Scientist: The target is a DUF6883 domain-containing protein from Cupriavidus: MTLGGDKSSSVGFDTSNLESKLSGYLLVAAHPQNQTKANWFSQALGFDRSNWRDLASQLRFDPATAVATKTTQYGQTYEQVIPITGANGKTINTTFVFMKDNSGTVRFVTGIPTKK

The starting design is a nanobody, numbered sequentially rather than by an antibody scheme: QVQLVESGGGSVQAGGSLRLSCAASGSLFSIDAMGWFRQAPGKEREGVAALDFAESKTYYANSVKGRFTVSLDNAKNTVYLQMNSLKPEDTALYYCAANRYLVGDDLEARTVDYWGQGTQVTVSA

Computed backbone of the complex, before any changes:
Amino acid sequence: MTLGGDKSSSVGFDTSNLESKLSGYLLVAAHPQNQTKANWFSQALGFDRSNWRDLASQLRFDPATAVATKTTQYGQTYEQVIPITGANGKTINTTFVFMKDNSGTVRFVTGIPTKK
Amino acid sequence: QVQLVESGGGSVQAGGSLRLSCAASGSLFSIDAMGWFRQAPGKEREGVAALDFAESKTYYANSVKGRFTVSLDNAKNTVYLQMNSLKPEDTALYYCAANRYLVGDDLEARTVDYWGQGTQVTVSA
Repeated sequence: MTLGGDKSSSVGFDTSNLESKLSGYLLVAAHPQNQTKANWFSQALGFDRSNWRDLASQLRFDPATAVATKTTQYGQTYEQVIPITGANGKTINTTFVFMKDNSGTVRFVTGIPTKK
Repeated sequence: QVQLVESGGGSVQAGGSLRLSCAASGSLFSIDAMGWFRQAPGKEREGVAALDFAESKTYYANSVKGRFTVSLDNAKNTVYLQMNSLKPEDTALYYCAANRYLVGDDLEARTVDYWGQGTQVTVSA
């Protein structure tokens, strides 16, 4: 069972922004300011806009292993390293950024290429 | 290893214009936002203008709205700050800043990932 029986709470964060973040920016190679990130996800893991759900289904926020990074007026950011299995069959430990806002809601921010 | 190199600072009379440039380079250029901060003597470093590439938005401090414009030249990996109608209170050391991601609508100094060395702008009365 790739996703447990629980809803969005089993992944540890609110997933409502994932489509816009992944298919609208992170995995969009044509975006002028995202050549590095989108190209990395495509070349290293085989993800692009068309299969963003395959990446999304693997994202988890675990407060026990996430590392707090930036404190802002809007909340606290965390980096989470997740072993991601790509559409190409490779598994790569990949860093993702989440933000816990001042109300306590955790949302996805971005991915950071970790191997170049 | 992202490097930010500012240029274009100098001295100008009140009412004048300057254009600052910030060329970005490096092997870890995964930047989702770039912007400008400034620090006047005896003051804290404050945000002036920012481009959020992920949200396709620009932000300006209230004190510079309508006078300053931030822009990007993708081909050169260079961010500009066009400063018009300059005032003596704009006198400061101006820093280019870059972040791997931006949270909210502000670029706070303590959350900046990469800083340039700064370029001085001096506006005489």

How does it sit?

Colleague: Its CDR3 loop lies across the target's strands, with binder Tyr101 in the middle. CDR1 and CDR2 reach target Lys21, Tyr25, Gln33 and Lys37. These structures and all effects on binding are a model's informed guesses, not measurements.

Scientist: Take F29G with D32Y in CDR1. Phe29 grazes target Thr36, while Asp32 hydrogen-bonds to target Tyr25 and forms a salt bridge with Lys37. Is the pair favourable?

Colleague: No, it is predicted to be very unfavourable, with no reliable placement. Losing the acid may matter, though glycine could also loosen the loop.

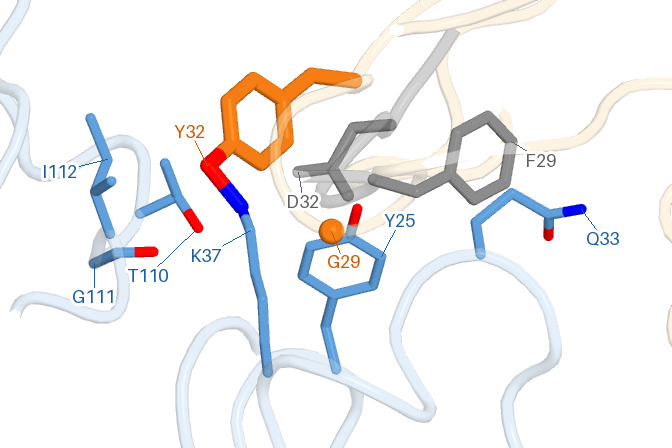
D32Y and F29G near target Tyr25 and Lys37, with old side chains gray, new ones orange and target residues blue. Here and below, any dashes link polar atoms that lie close in one sampled model; the description keeps to bonds found in a majority of the models.

Scientist: What about F29Y with Y101W? Tyr101 hydrogen-bonds to target Thr69 and Thr77 and rests against Lys70, Val97, Val109 and Thr110. Should this bind worse than the parent sequence?

Colleague: Yes, worse in the prediction. Tyr29 reaches target Pro113 and Lys115, but Trp101 loses both hydrogen bonds, perhaps for want of tyrosine's hydroxyl.

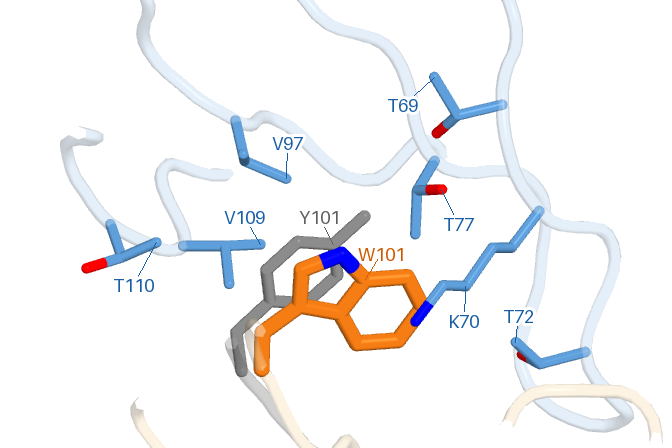
Y101W among target Thr69, Thr77 and Val97.

Scientist: Estimate the effect of S30L with Y101N. Ser30 only brushes target Lys37 and Pro113.

Colleague: It likely impairs binding severely. Leu30 stays peripheral, and Asn101 packs only against target Val97. Asparagine is probably too small and polar to replace the ring.

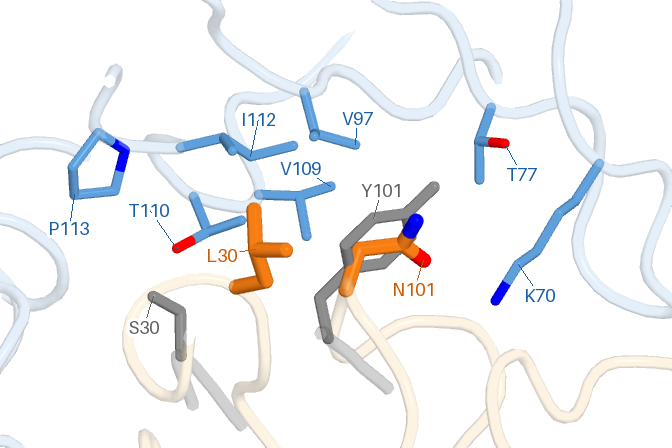
Y101N and S30L with target Val97, Ile112 and Pro113.

Scientist: Does I31V with F53P disrupt association? Ile31 has no stable contact, and Phe53 in CDR2 leans on target Gln33.

Colleague: Yes, predicted association weakens. Pro53 loses that contact, and binder Glu55 loses its salt bridge to target Lys21. Proline may reshape CDR2, though its effect isn't isolated.

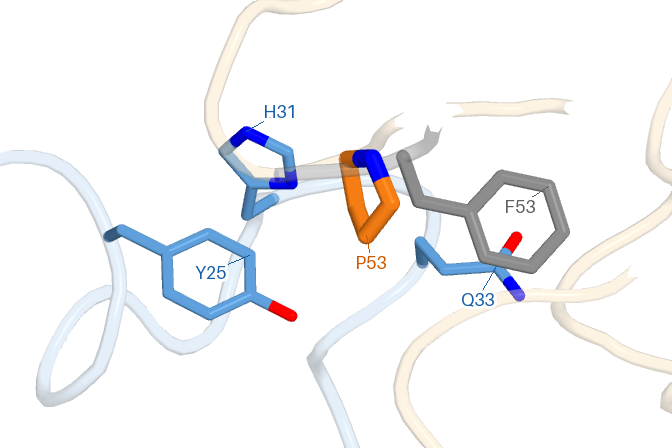
F53P near target Tyr25 and Gln33.

Scientist: Ala54 sits against target Tyr25. Is A54I favourable?

Colleague: No, the model finds it unfavourable. Ile54 still meets that tyrosine, but binder Tyr101 loses target Val109. Possibly anything bulkier than alanine shifts the binder.

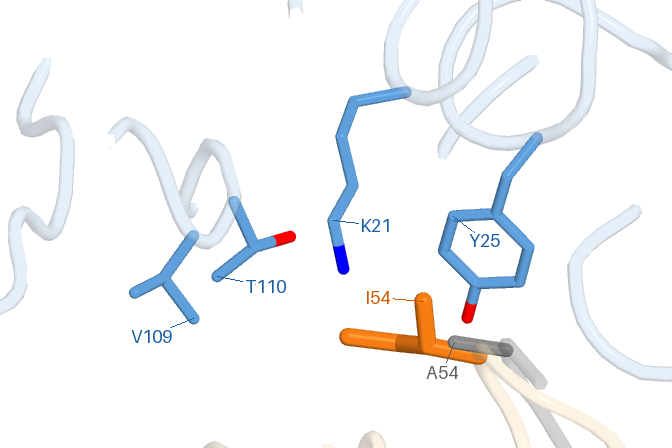
A54I beside target Tyr25 and Val109.

Scientist: Should D32M, replacing the partner of target Tyr25 and Lys37, bind worse?

Colleague: Yes, it is expected to. Met32 touches target Asn34 and Lys37 but makes neither the salt bridge nor the hydrogen bond, suggesting that packing cannot replace them.

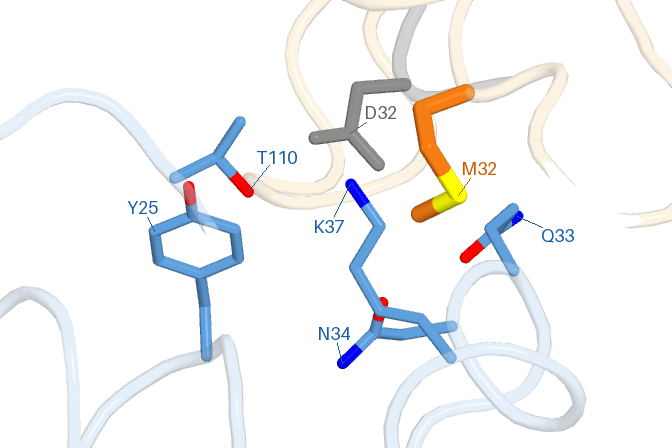
D32M near target Tyr25, Asn34 and Lys37.

Scientist: Estimate F53N with Y101R, replacing the rings against target Gln33 and the strands.

Colleague: Binding likely suffers greatly, and the model cannot settle on a pose. Arginine may suit the valine-lined patch poorly, but either swap could be responsible.

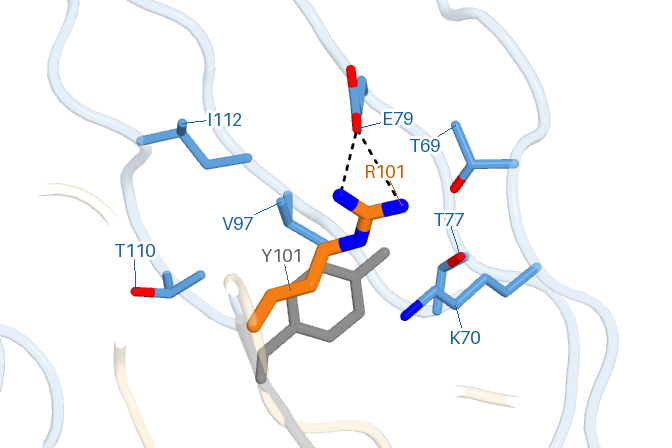
Y101R near target Lys70, Glu79 and Val97.

Scientist: Does S30N with N99Y disrupt association? Ser30 is at the rim, and Asn99 in CDR3 skims target Lys70.

Colleague: No, predicted association improves, so this becomes the parent sequence. Both new residues touch only lightly. Elsewhere, binder Tyr101, Val103 and Asp106 gain contacts with target Lys70, Thr72 and Gln73 respectively, while Arg100 and Thr111 lose some. CDR3 may be settling differently, with neither swap clearly responsible.

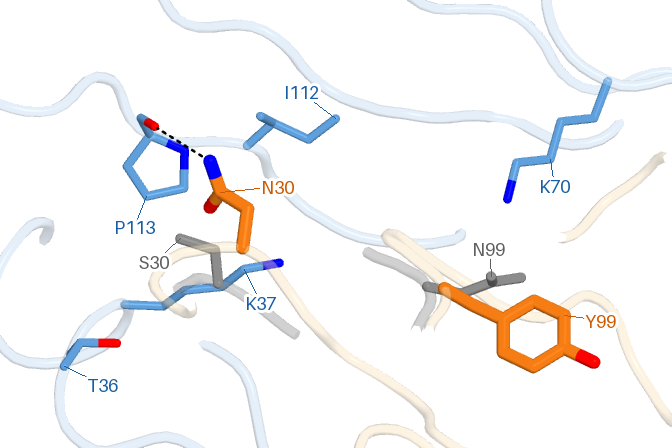
S30N and N99Y near target Lys37, Lys70 and Pro113.

Scientist: Is D32E with F53W favourable? Asp32 now engages target Tyr25, Lys37 and Thr110, and Phe53 touches Tyr25 and Gln33.

Colleague: Yes, it is predicted to be favourable, and both swaps carry forward. Glu32 keeps the salt bridge and the hydrogen bond to target Thr110, losing the one to Tyr25. Trp53 keeps the same partners, and binder Tyr101 gains target Ile112. A longer acid and broader ring may fit more snugly.

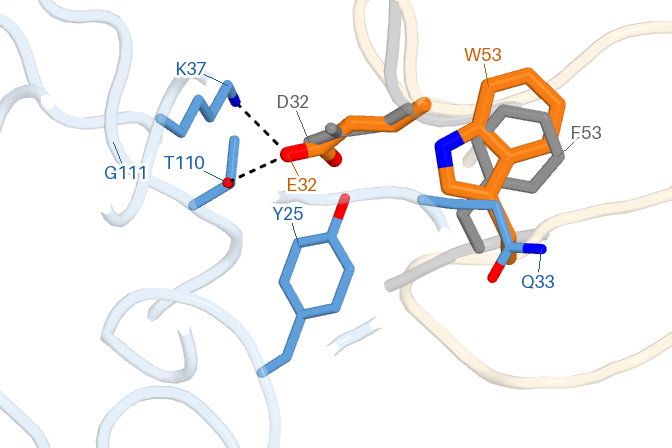
D32E and F53W with target Tyr25, Gln33, Lys37 and Thr110.

Scientist: In CDR3, Arg110 hydrogen-bonds to the backbone of target Thr71, and Asp113 pairs with target Lys70. Should R110H with D113G bind worse?

Colleague: Yes, far worse by prediction, and no dependable pose emerges. Histidine's shorter reach and the missing acid could both loosen the hold on that strand.

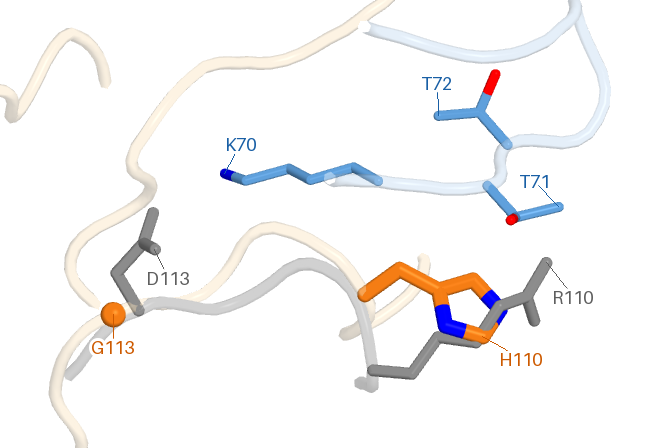
R110H and D113G, overlaid on the earlier design's pose, near target Lys70 and Thr71.

Scientist: Estimate F29S with W53F. Phe29 now nestles among target Thr36, Lys37, Trp40, Pro113 and Lys115, while Trp53 spans Tyr25 and Gln33.

Colleague: It likely impairs binding. Ser29 retains only target Thr36, and Phe53 only Gln33. Binder Asn30 also loses its hydrogen bond to the backbone of target Pro113. Phe29's ring may steady CDR1, although both positions lose packing.

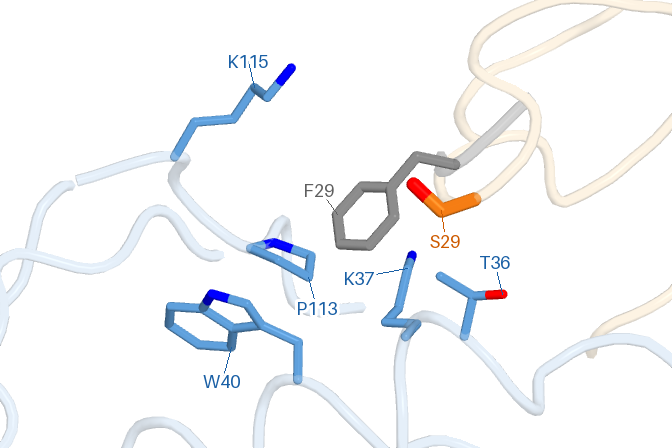
F29S near target Thr36, Trp40 and Pro113.

Scientist: Does A54P with D113E disrupt association? The old residues meet target Tyr25 and Lys70, respectively.

Colleague: Yes, predicted association is badly disrupted, with no trustworthy pose. Proline may distort CDR2, or glutamate may misplace the charge.

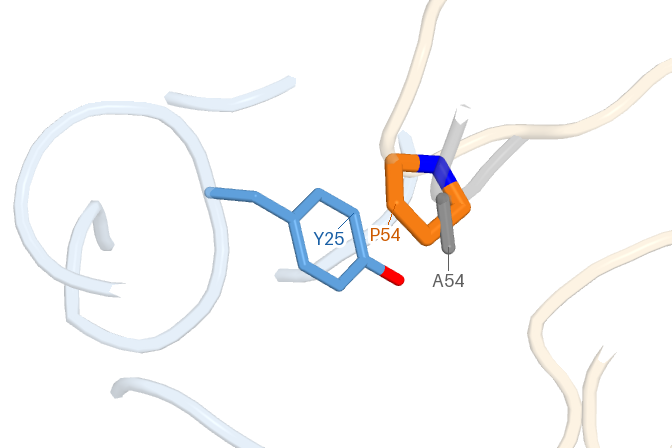
A54P beside target Tyr25.

Scientist: Val103 in CDR3 touches target Thr72, Tyr74 and Met99. Is V103I favourable?

Colleague: Yes, the model favours it, making it the parent sequence. Ile103 keeps those contacts and adds target Thr77 and Val109, although binder Trp53 and Asp105 lose some packing. The extra carbon probably fills this largely hydrophobic hollow better.

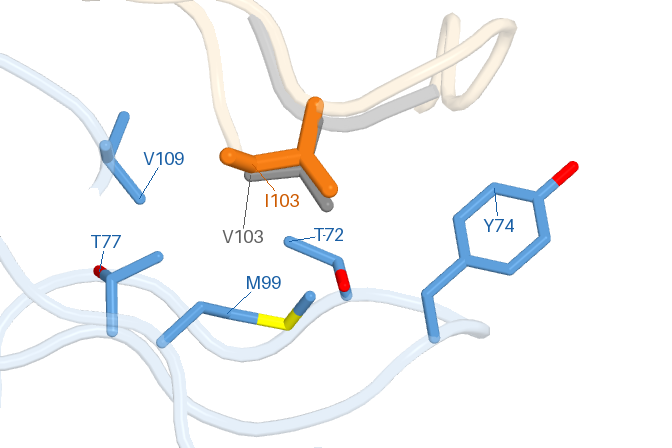
V103I among target Thr72, Tyr74, Thr77, Met99 and Val109.

Scientist: Asp106 lies along target Thr72 to Tyr74, hydrogen-bonding to Gln73's backbone, and binder Thr111 makes a backbone hydrogen bond to target Lys70. Should D106E with T111D bind worse?

Colleague: Yes, it is expected to bind much worse. Both bonds survive, but Glu106 loses target Tyr74, and binder Tyr101 loses target Val109 and Thr110 while gaining a bond to Glu79. CDR3 may shift, though this hardly explains so large a drop.

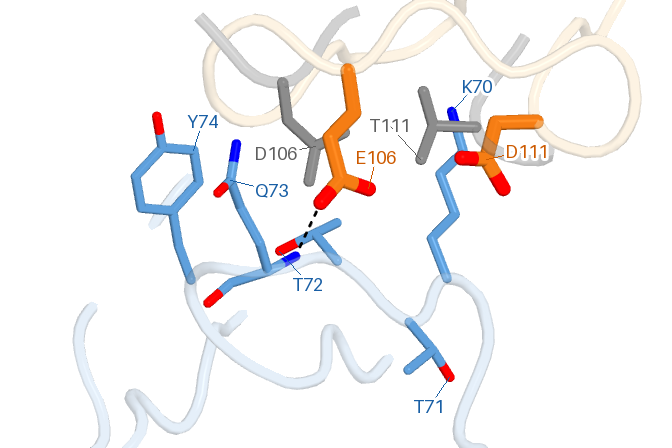
D106E and T111D near target Lys70, Gln73 and Tyr74.

Scientist: Estimate E32Q with D106E, changing the acids at target Lys37 and Gln73.

Colleague: It likely impairs binding sharply. Gln32 trades the salt bridge for a hydrogen bond, and Glu106 bonds to target Gln73 but loses its packing. Both the missing charge and the longer side chain could contribute.

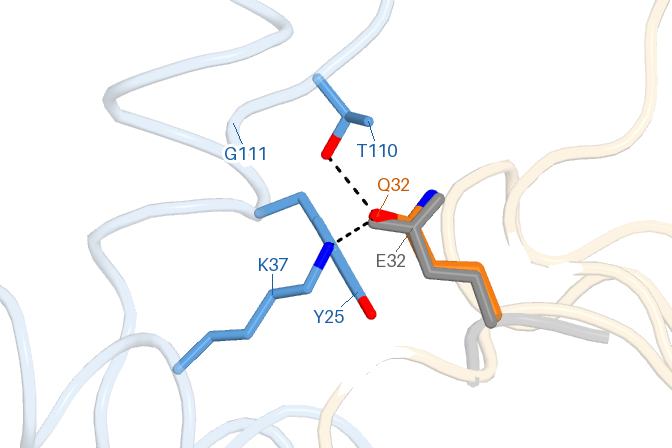
E32Q with target Tyr25, Lys37 and Thr110.

Scientist: Does D105N with D106K disrupt association? Asp105 hydrogen-bonds to target Tyr74, next to Asp106's contacts.

Colleague: Yes, heavily, in the model. Asn105 scarcely reaches that tyrosine, Lys106 has no lasting contact, and binder Ile103 loses it too. The acids seem to secure CDR3 against this target loop.

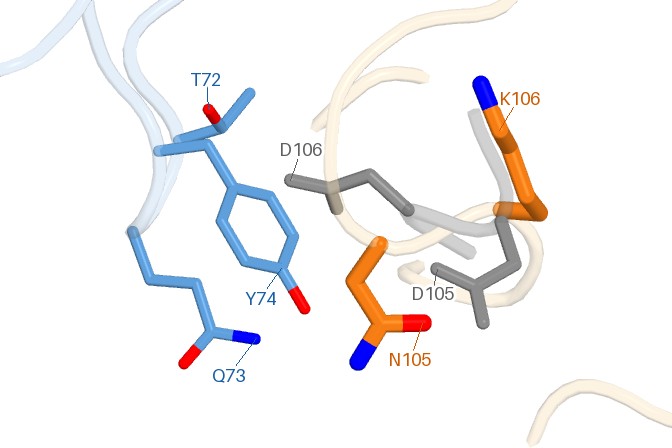
D106K and D105N near target Thr72, Gln73 and Tyr74.

Scientist: Is E32L favourable, at the position engaging target Tyr25, Lys37 and Thr110?

Colleague: No, it is predicted to be highly unfavourable. Leu32 merely grazes all three. With only one swap here, the loss points to this site's need for an acid.

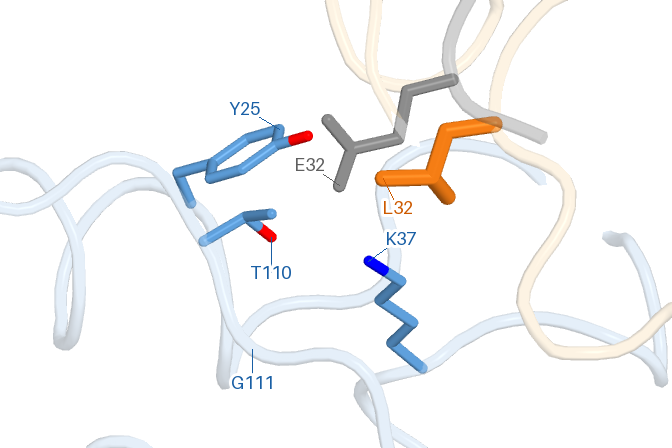
E32L near target Tyr25, Lys37 and Thr110.

Scientist: Should Y101V with G104Y bind worse? Tyr101 bonds to target Thr69 and covers the strands, while Gly104 just brushes target Tyr74.

Colleague: Yes, predicted binding is weaker. Tyr104 packs against target Tyr74, but Val101 keeps only Val97, Val109 and a backbone bond to Lys70. The added ring apparently cannot make up for the lost one.

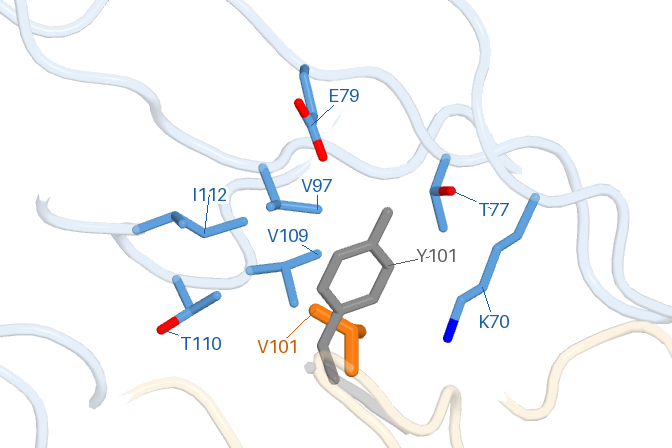
Y101V among target Lys70, Thr77, Val97 and Val109.

Scientist: Which design comes out best overall?

Colleague: The one carrying S30N, D32E, F53W, N99Y and V103I, with a confidently modelled interface and far better predicted binding than the start: QVQLVESGGGSVQAGGSLRLSCAASGSLFNIEAMGWFRQAPGKEREGVAALDWAESKTYYANSVKGRFTVSLDNAKNTVYLQMNSLKPEDTALYYCAAYRYLIGDDLEARTVDYWGQGTQVTVSA

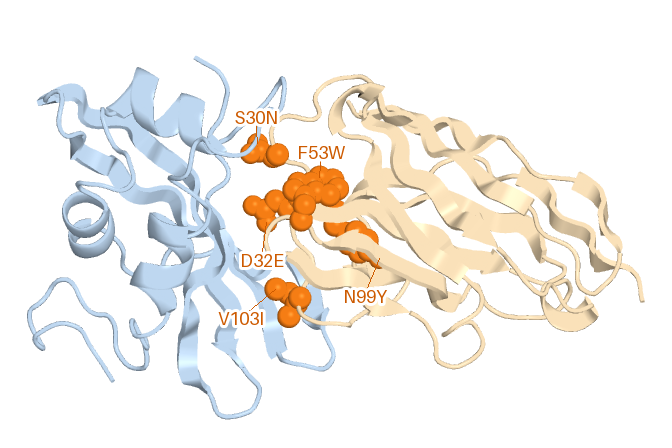
The final complex, with the target pale blue, the binder pale orange and side chains that differ from the start as orange spheres.

Scientist: So what does this target want from a binder?

Colleague: The predictions favour an acid at binder position 32 for target Lys37, tyrosine at 101 for both packing and hydrogen bonding on the strands, and isoleucine at 103 for the hollow by target Met99. They also favour a ring at 29 and little bulk at 54.

Around that core, they support keeping binder Asp105 and Asp106 against target Gln73 and Tyr74, and binder Arg110 and Asp113 at target Thr71 and Lys70, though those were changed only in pairs. Binder Glu55 and Arg100 supply salt bridges to target Lys21 and Glu79. Asn30, Trp53 and Tyr99 arrive in paired swaps, and the last two make no firm final contact, so their own value is uncertain.

The predictions argue against uncharged residues at 32, replacing Tyr101 and, more tentatively, proline in CDR2 or lengthening the acids at 106 and 113.